An arginine flanked by histidine, glutamate and leucine side chains marked a helical face of the target, a DUF302 domain-containing protein from Sinorhizobium. The binder was a nanobody directed at this face. All structures and binding outcomes described here were computed, and none came from an assay.

Target sequence: MVPSDLENGIASHLSFEQTLARLLHGITRRHLKIFATIDFAADAGSVGMDLRPTAIIIFGNPTIGTHLLQDVQTSALDLPLKVLVYQDSRGEIWITHIDPVTIAERHGLGPEARQAAALMRQLLIELAAEAASR

Starting nanobody: QVQLQESGGGLVQAGGSLRLSCAASGTSFTIVLMGWYRQAPGKEREFVATIIGDVLTLYADSVKGRFTISRDNAKNTVYLQMNSLKPEDTAVYYCAVFEIDDDDPSKDFLYWGQGTQVTVSS

Computed backbone of the complex, before any changes:
């Protein structure tokens, strides 16, 4: 069963590595923290398996994240924010993410946190559009 | 105007090693990616390795475990350590630098070096 909260992936007109570079730049110029990056294709290679290019950037603002966790601590299962970049079987590069408003609903976050989730949704849309634009 | 100076290519026997370097000068904006691509005779240019910011390195499957990319931020220089070279690695290797406009992040600039020949004899 595929979760229904993965919507609105956007195709990138740039290479996998250029798309990642633009996302990292967009995040850092907004003074957001990069918590981690995970290169799933490299991980697959380390165990002798093939995977098309697939990577996530895990990022956020610790102040905002702490406010959400103070509301409902189980939100940590879905935070910080993540953006996925991957190459599909036809060679197209995609950018996608889980909708933060869905995260807020799933954890039963209160009104202030739901407003923050709406702002996080807009941020992800802007980051993806900037990274895909050419 | 960005200028790229590549060095380190040459002729080497199979199983040998080479280290490429590429120094970037004249940068105006944030360099977000430095990397290496290669083009063998009669083939299209292909991705080899990149280092993105200080956080992510990517490699083509054909070079994983044999090549290592690194960067010296103080010198704006990227390196490619190539070990266990094979005749299939014979190509012109191009340095690439990707800048993003500080004032309009939807604009970017990709610069290429002139290329350095790597020839691996069997």
């Amino acid at each position: 069963m595929v979760p229904s909260d993965l919507e609105n992936g956007i195709a990138s007109h740039l290479s996998f590595e250029q798309t990642l570079a633009r996302l990292l730049h967009g995040i850092t110029r907004r003074h957001l923290k990069i918590f981690a990056t995970i290169d799933f294709a490299a991980d697959a290679g380390s165990v002798g398996m093939d995977l098309r290019p697939t990577a996530i950037i895990i990022f956020g603002n610790p102040t905002i994240g702490t406010h959400l966790l103070q509301d409902v601590q189980t939100s940590a299962l879905d935070l910080p924010l993540k953006v996925l970049v991957y190459q599909d079987s036809r060679g197209e590069i995609w950018i996608t993410h889980i909708d933060p408003v869905t995260i807020a609903e799933r954890h039963g976050l209160g009104p202030e946190a739901r407003q923050a989730a709406a702002l996080m949704r807009q941020l992800l849309i802007e980051l993806a559009a900037e990274a895909a634009s050419r | 105007q960005v200028q790229l100076q590549e060095s380190g290519g040459g002729l080497v026997q199979a199983g040998g090693s080479l280290r490429l370097s590429c120094a970037a000068s004249g940068t105006s904006f944030t360099i977000v990616l430095m990397g290496w691509y290669r083009q063998a005779p009669g083939k299209e240019r292909e991705f080899v390795a990149t280092i993105i910011g200080d956080v992510l390195t990517l490699y083509a499957d054909s070079v994983k475990g044999r090549f290592t990319i690194s960067r010296d931020n103080a010198k704006n220089t990227v390196y490619l350590q190539m070990n266990s070279l094979k005749p299939e690695d014979t190509a012109v290797y191009y340095c690439a630098v990707f800048e993003i406009d500080d004032d309009d992040p939807s604009k970017d600039f990709l610069y290429w070096g002139q290329g350095t020949q790597v020839t691996v004899s069997s």

Residues were numbered sequentially along each chain, not by an antibody scheme. In the starting model, the nanobody's CDR1 and CDR2 loops covered the target helix between Glu17 and His25, while CDR3 gathered around target Arg22. Each step mutated the current lead, the best design up to that point, and was carried forward only if it ranked higher.

## Step 1: Leu58→Tyr

Benchmarked against the starting design, the Leu58→Tyr variant ranked far lower for predicted binding. This CDR2 leucine had rested against target Phe16 and Glu17, whereas the tyrosine variant could not be placed reliably on the target. The longer, rigid ring may not have fitted there.

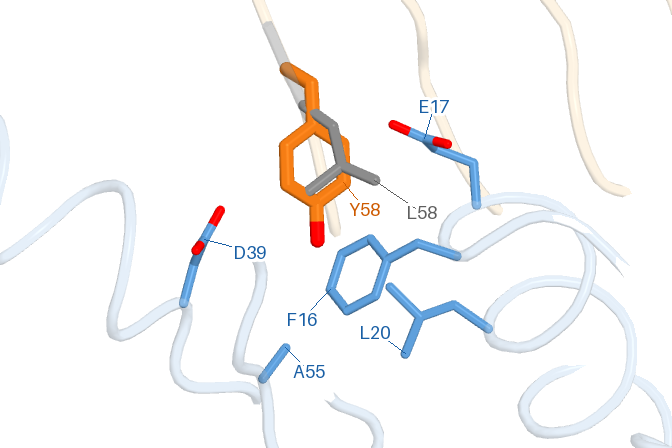
Leu58→Tyr beside target Phe16, Glu17 and Leu20, with the old side chain in gray, the new one in orange and target residues in blue. In every panel, a dashed line is a polar contact in that particular model; the text follows the consensus of the predictions, so the two can differ.

## Step 2: Ile52→Arg

The Ile52→Arg variant was predicted to bind much more loosely than the current lead. Ile52, in CDR2, had lain across target Glu17, Ala21 and Leu24, and no dependable complex emerged with arginine. Despite the nearby glutamate, a long, charged side chain probably suited this largely nonpolar patch poorly.

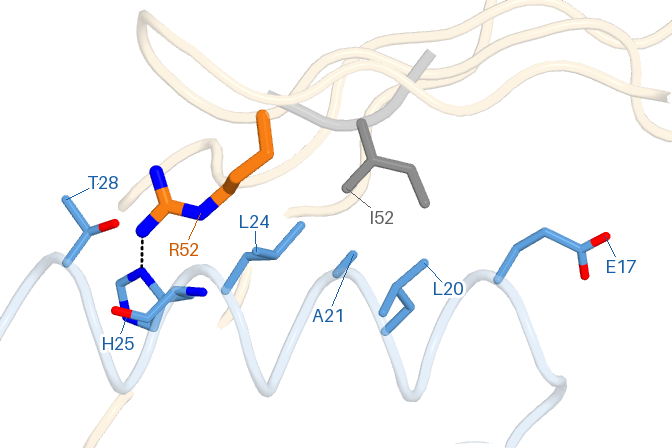
Ile52→Arg with target Glu17, Leu20, Ala21 and Leu24.

## Step 3: Val55→Ile and Asp108→Ser

With the current lead as the baseline, Val55→Ile and Asp108→Ser together raised predicted affinity, and both were kept. In CDR2, isoleucine retained valine's contact with target Leu24 but not its backbone hydrogen bond to target Thr37. In CDR3, serine replaced a salt bridge to target Arg22 with a hydrogen bond. Binder Thr50 also reached target Glu17, while binder Leu56 left target Leu20. The gain could not be assigned to either mutation alone.

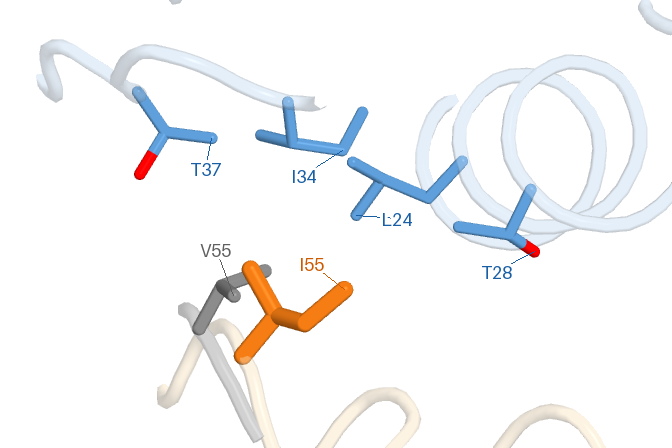
Val55→Ile with target Leu24, Thr28, Ile34 and Thr37.

## Step 4: Phe109→Asn

Phe109→Asn was predicted to be a setback. Neither side chain at this CDR3 position touched the target consistently, and the only new contact joined binder Ile52 to target Leu20. The contacts did not explain the loss, although the phenylalanine may have supported the loop's shape.

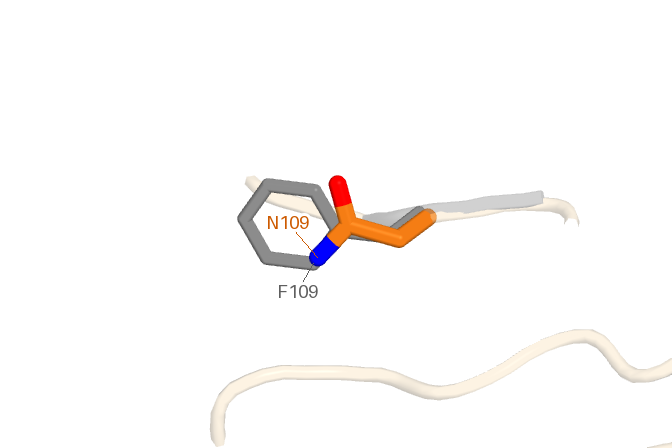
Phe109→Asn, with no target residue near enough to be drawn.

## Step 5: Phe98→Tyr

Once Phe98→Tyr was in the sequence, expected affinity was higher, and this variant became the current lead. The CDR3 ring still lay against target Gln18 and Arg22, and it now also hydrogen-bonded to Arg22. The added hydroxyl probably supplied a polar partner for the arginine without sacrificing aromatic packing.

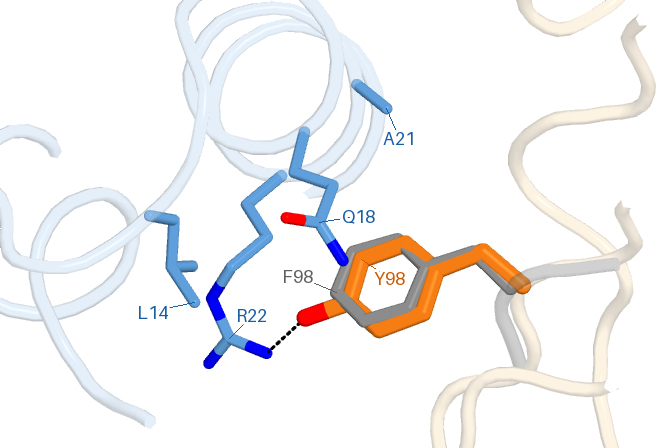
Phe98→Tyr with target Leu14, Gln18, Ala21 and Arg22.

## Step 6: Ser108→Thr

Compared with the current lead, the Ser108→Thr variant ranked far lower for predicted binding. In that lead, the serine only grazed target Arg22 and Arg134, yet threonine left the binding mode uncertain. Such light contacts did not account for so large an effect. Because both serine and aspartate had been accommodated, threonine's branching next to the backbone may have disturbed CDR3.

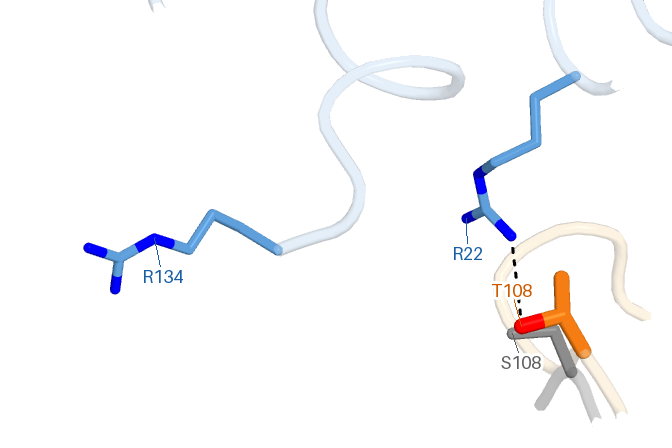
Ser108→Thr with target Arg22 and Arg134.

## Step 7: Tyr98→Arg

The model indicated much looser binding for Tyr98→Arg than for the current lead. Tyrosine had packed against target Gln18 and Arg22 and hydrogen-bonded to the latter, but the arginine variant found no credible placement. Removing the ring and setting a positive charge beside Arg22 probably both worked against it.

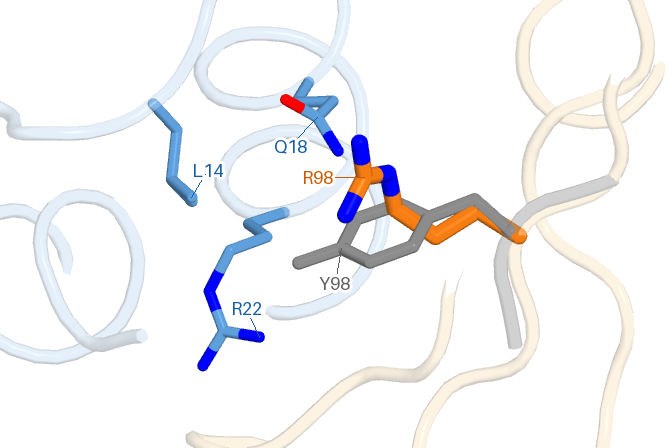
Tyr98→Arg, laid onto the earlier design's pose, with target Leu14, Gln18 and Arg22.

## Step 8: Thr50→Lys and Ser106→Asn

Relative to the current lead, Thr50→Lys with Ser106→Asn sharply lowered predicted affinity. Thr50, in CDR2, had touched target Glu17, and Ser106, in CDR3, had brushed target Arg22, Ser133 and Arg134. The double mutant yielded no trustworthy complex. Lysine may have been too long for the space beside Glu17, but the two effects could not be separated.

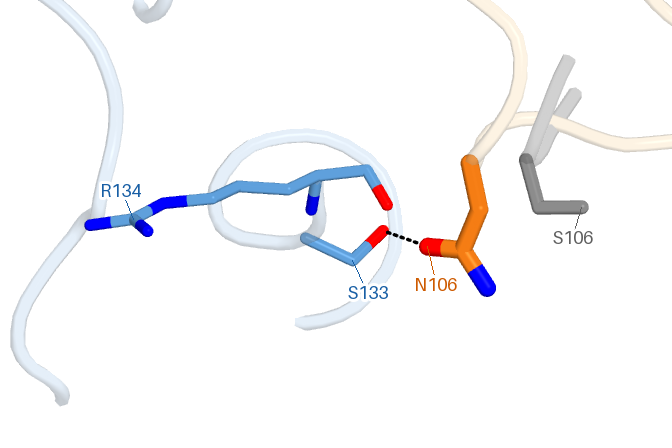
Ser106→Asn with target Ser133 and Arg134.

## Step 9: Asp102→Gly

Asp102→Gly was likely a setback for modelled binding. The CDR3 aspartate had formed a hydrogen bond to target His25 and a backbone hydrogen bond to target Arg29, whereas glycine made only glancing contact with either. Binder Ile52 picked up a contact with target Glu17. Losing the carboxylate, and perhaps loosening the loop, plausibly outweighed that addition.

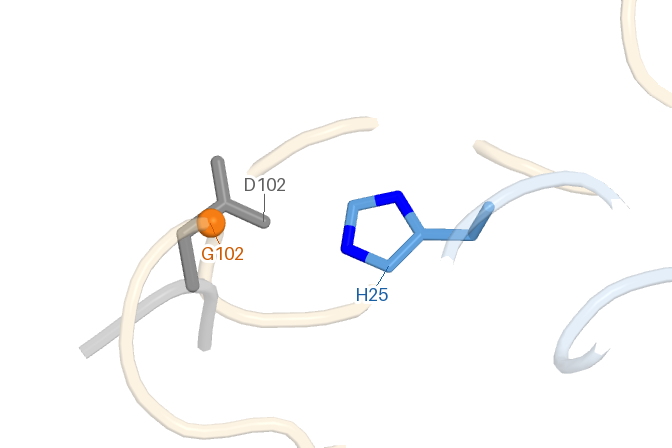
Asp102→Gly with target His25.

## Step 10: Tyr98→Phe and Ser108→Asp

With Tyr98→Phe and Ser108→Asp restoring two starting residues, expected affinity was lower. Asp108 regained its salt bridge to target Arg22, while Phe98 lost both packing and hydrogen bonding with that arginine and lay against target Leu14 and Gln18. The result agreed with the preference for tyrosine in step 5, but it did not isolate the effect of position 108.

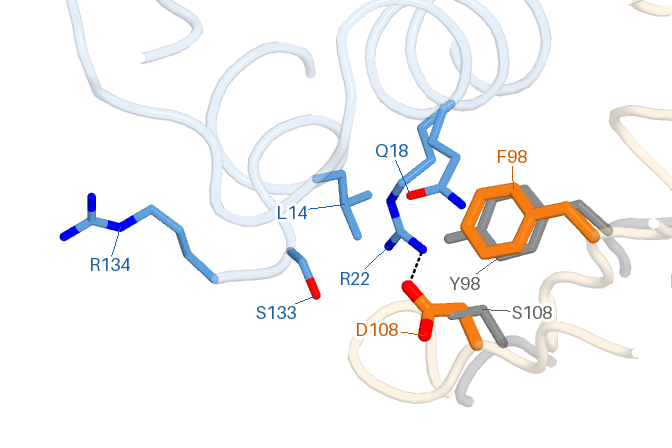
Tyr98→Phe and Ser108→Asp with target Leu14, Gln18, Arg22 and Arg134.

## Step 11: Gly53→Leu

Benchmarked against the current lead, the Gly53→Leu variant ranked higher for predicted binding and replaced it. The CDR2 glycine had made no lasting contact, whereas leucine settled against target Leu24 and His25. Binder Thr30 lost its own contact with His25, but extending the nonpolar surface beside Ile52 and Ile55 apparently more than compensated.

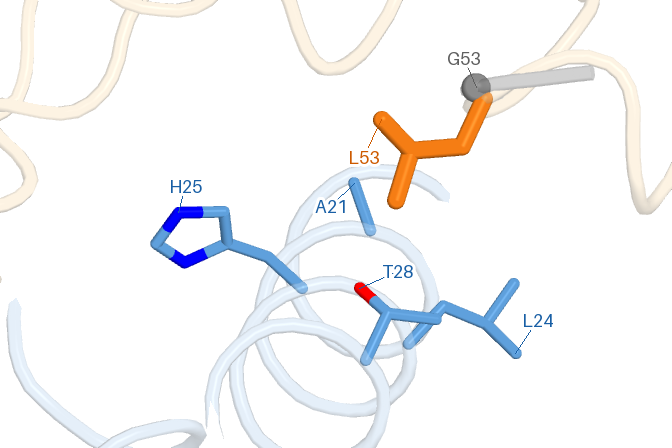
Gly53→Leu with target Ala21, Leu24, His25 and Thr28.

## Step 12: Pro105→Asp

The Pro105→Asp variant was predicted to bind about as tightly as the current lead, so proline stayed. At this CDR3 position, aspartate preserved the backbone hydrogen bond to target Arg22 and added a salt bridge to it. It also pressed against the negatively charged target Glu130, so attraction and repulsion may have cancelled.

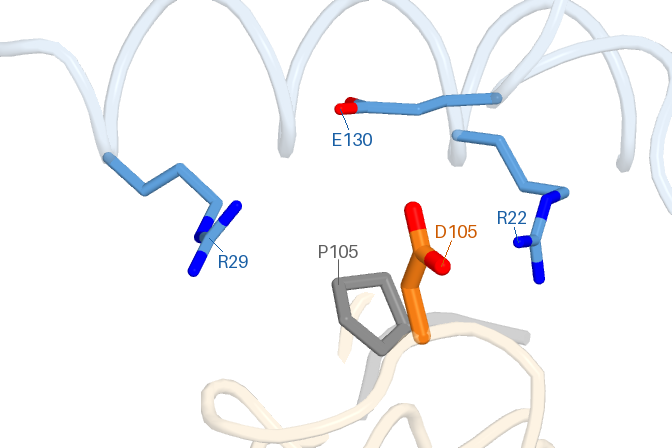
Pro105→Asp with target Arg22, Arg29 and Glu130.

## Step 13: Leu33→Tyr

Against the baseline of the current lead, Leu33→Tyr greatly lowered predicted affinity. In CDR1, tyrosine kept leucine's contacts with target Glu17 and Ala21 and added one with Gln18. However, binder Ile52 and Leu56 both lost touch with target Leu20, suggesting that the bulkier ring shifted CDR2 on the helix.

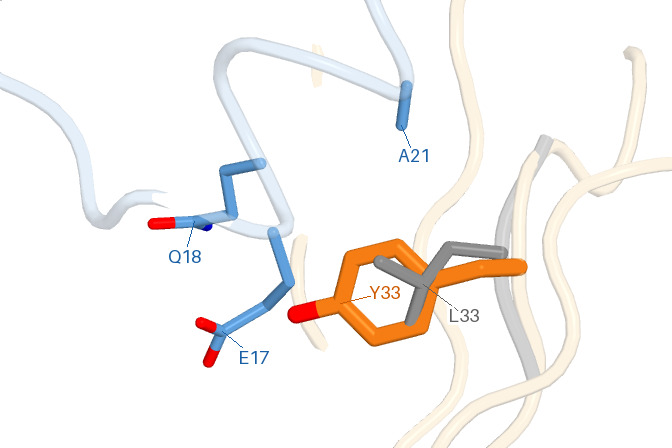
Leu33→Tyr with target Glu17, Gln18 and Ala21.

## Step 14: Ser28→Ile

Ser28→Ile was predicted to be a wash and was not retained. Neither residue at this CDR1 position engaged the target persistently, so the added nonpolar surface presumably had nothing to cover.

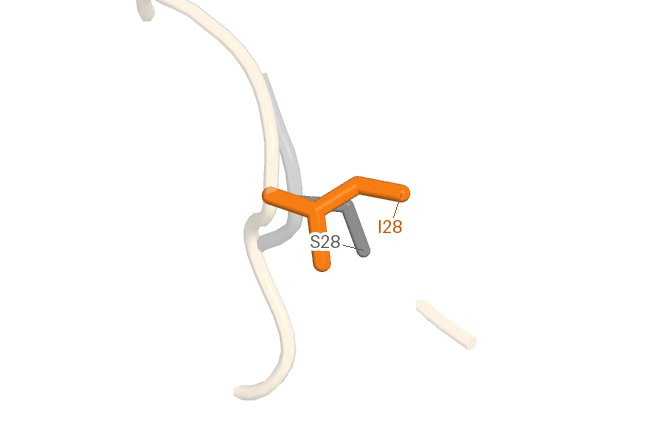
Ser28→Ile, with no target residue within drawing range.

## Step 15: Asp102→Leu

Once Asp102→Leu was introduced, expected affinity was much lower. Leucine still touched target His25, but the hydrogen bonds to His25 and Arg29 disappeared. Farther away, binder Tyr37 lost its hydrogen bond to target Glu17, while binder Thr50 gained a contact there. Together with the glycine result, this suggested that position 102 needed hydrogen bonding that bulk could not replace.

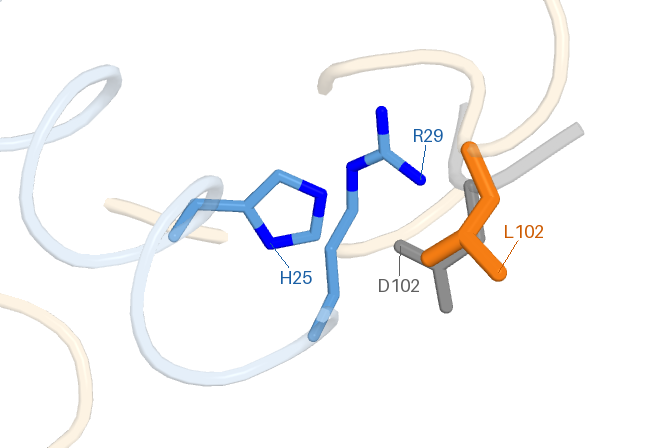
Asp102→Leu with target His25 and Arg29.

## Step 16: Ile52→Val

Compared with the current lead, the Ile52→Val variant ranked far lower for predicted binding. Valine, one carbon smaller, kept the contacts with target Ala21 and Leu24 but no longer reached Leu20, and binder Leu58 parted from target Phe16. With arginine also disfavored, this position appeared to need a nonpolar side chain long enough to span the patch.

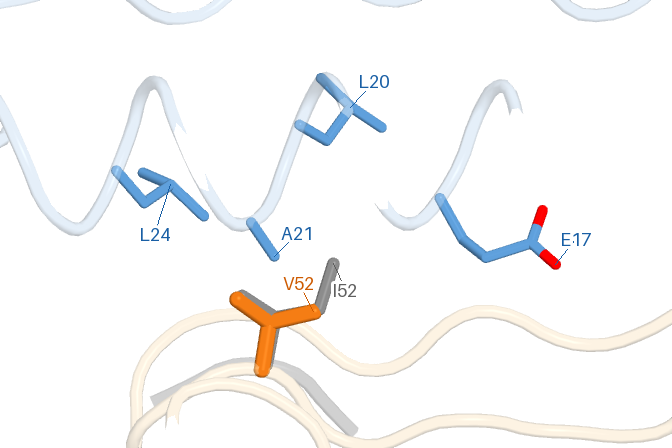
Ile52→Val with target Glu17, Leu20, Ala21 and Leu24.

## The final design and the target's preferences

The best design was the one from step 11, carrying Gly53→Leu, Val55→Ile, Phe98→Tyr and Asp108→Ser. It ranked far above the start for predicted binding, and its interface was modelled with confidence.

Final nanobody: QVQLQESGGGLVQAGGSLRLSCAASGTSFTIVLMGWYRQAPGKEREFVATIILDILTLYADSVKGRFTISRDNAKNTVYLQMNSLKPEDTAVYYCAVYEIDDDDPSKSFLYWGQGTQVTVSS

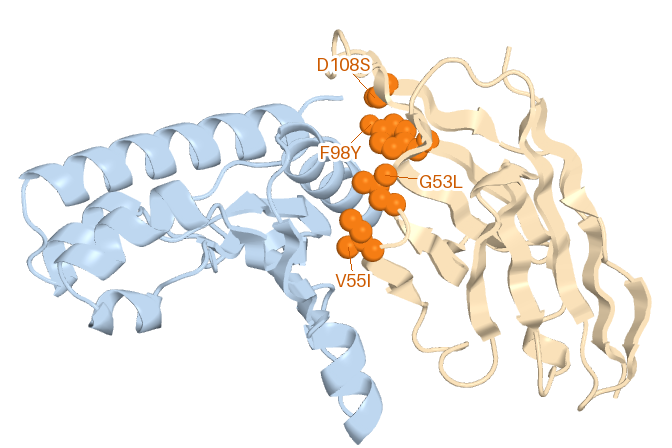
The whole final complex, with the target in pale blue, the binder in pale orange and the side chains that differ from the start as orange spheres.

The predictions favored closely fitted aliphatic side chains over the nonpolar stretch of the target helix, from Phe16 through Leu20 and Ala21 to Leu24. Binder Leu33, Ile52, Leu53, Ile55, Leu56 and Leu58 supplied this cover, and filling position 53 with leucine helped on its own.

Around that patch, the predictions favored specific polar partners. Target Arg22 was met by the ring and hydroxyl of binder Tyr98, with further hydrogen bonds from Ser108 and the backbone at Pro105. Binder Asp102 engaged target His25 and Arg29, and framework Tyr37 hydrogen-bonded to target Glu17, although Tyr37 itself was never varied.

The predictions argued against tyrosine at binder positions 33 and 58, arginine at 52 and 98, valine at 52, threonine at 108, glycine or leucine at 102, and asparagine at 109. An extra salt bridge to Arg22 brought no predicted benefit when it placed an acid beside target Glu130. Overall, the models favored snug nonpolar packing on the helix, bordered by hydrogen bonds to Glu17, Arg22 and His25.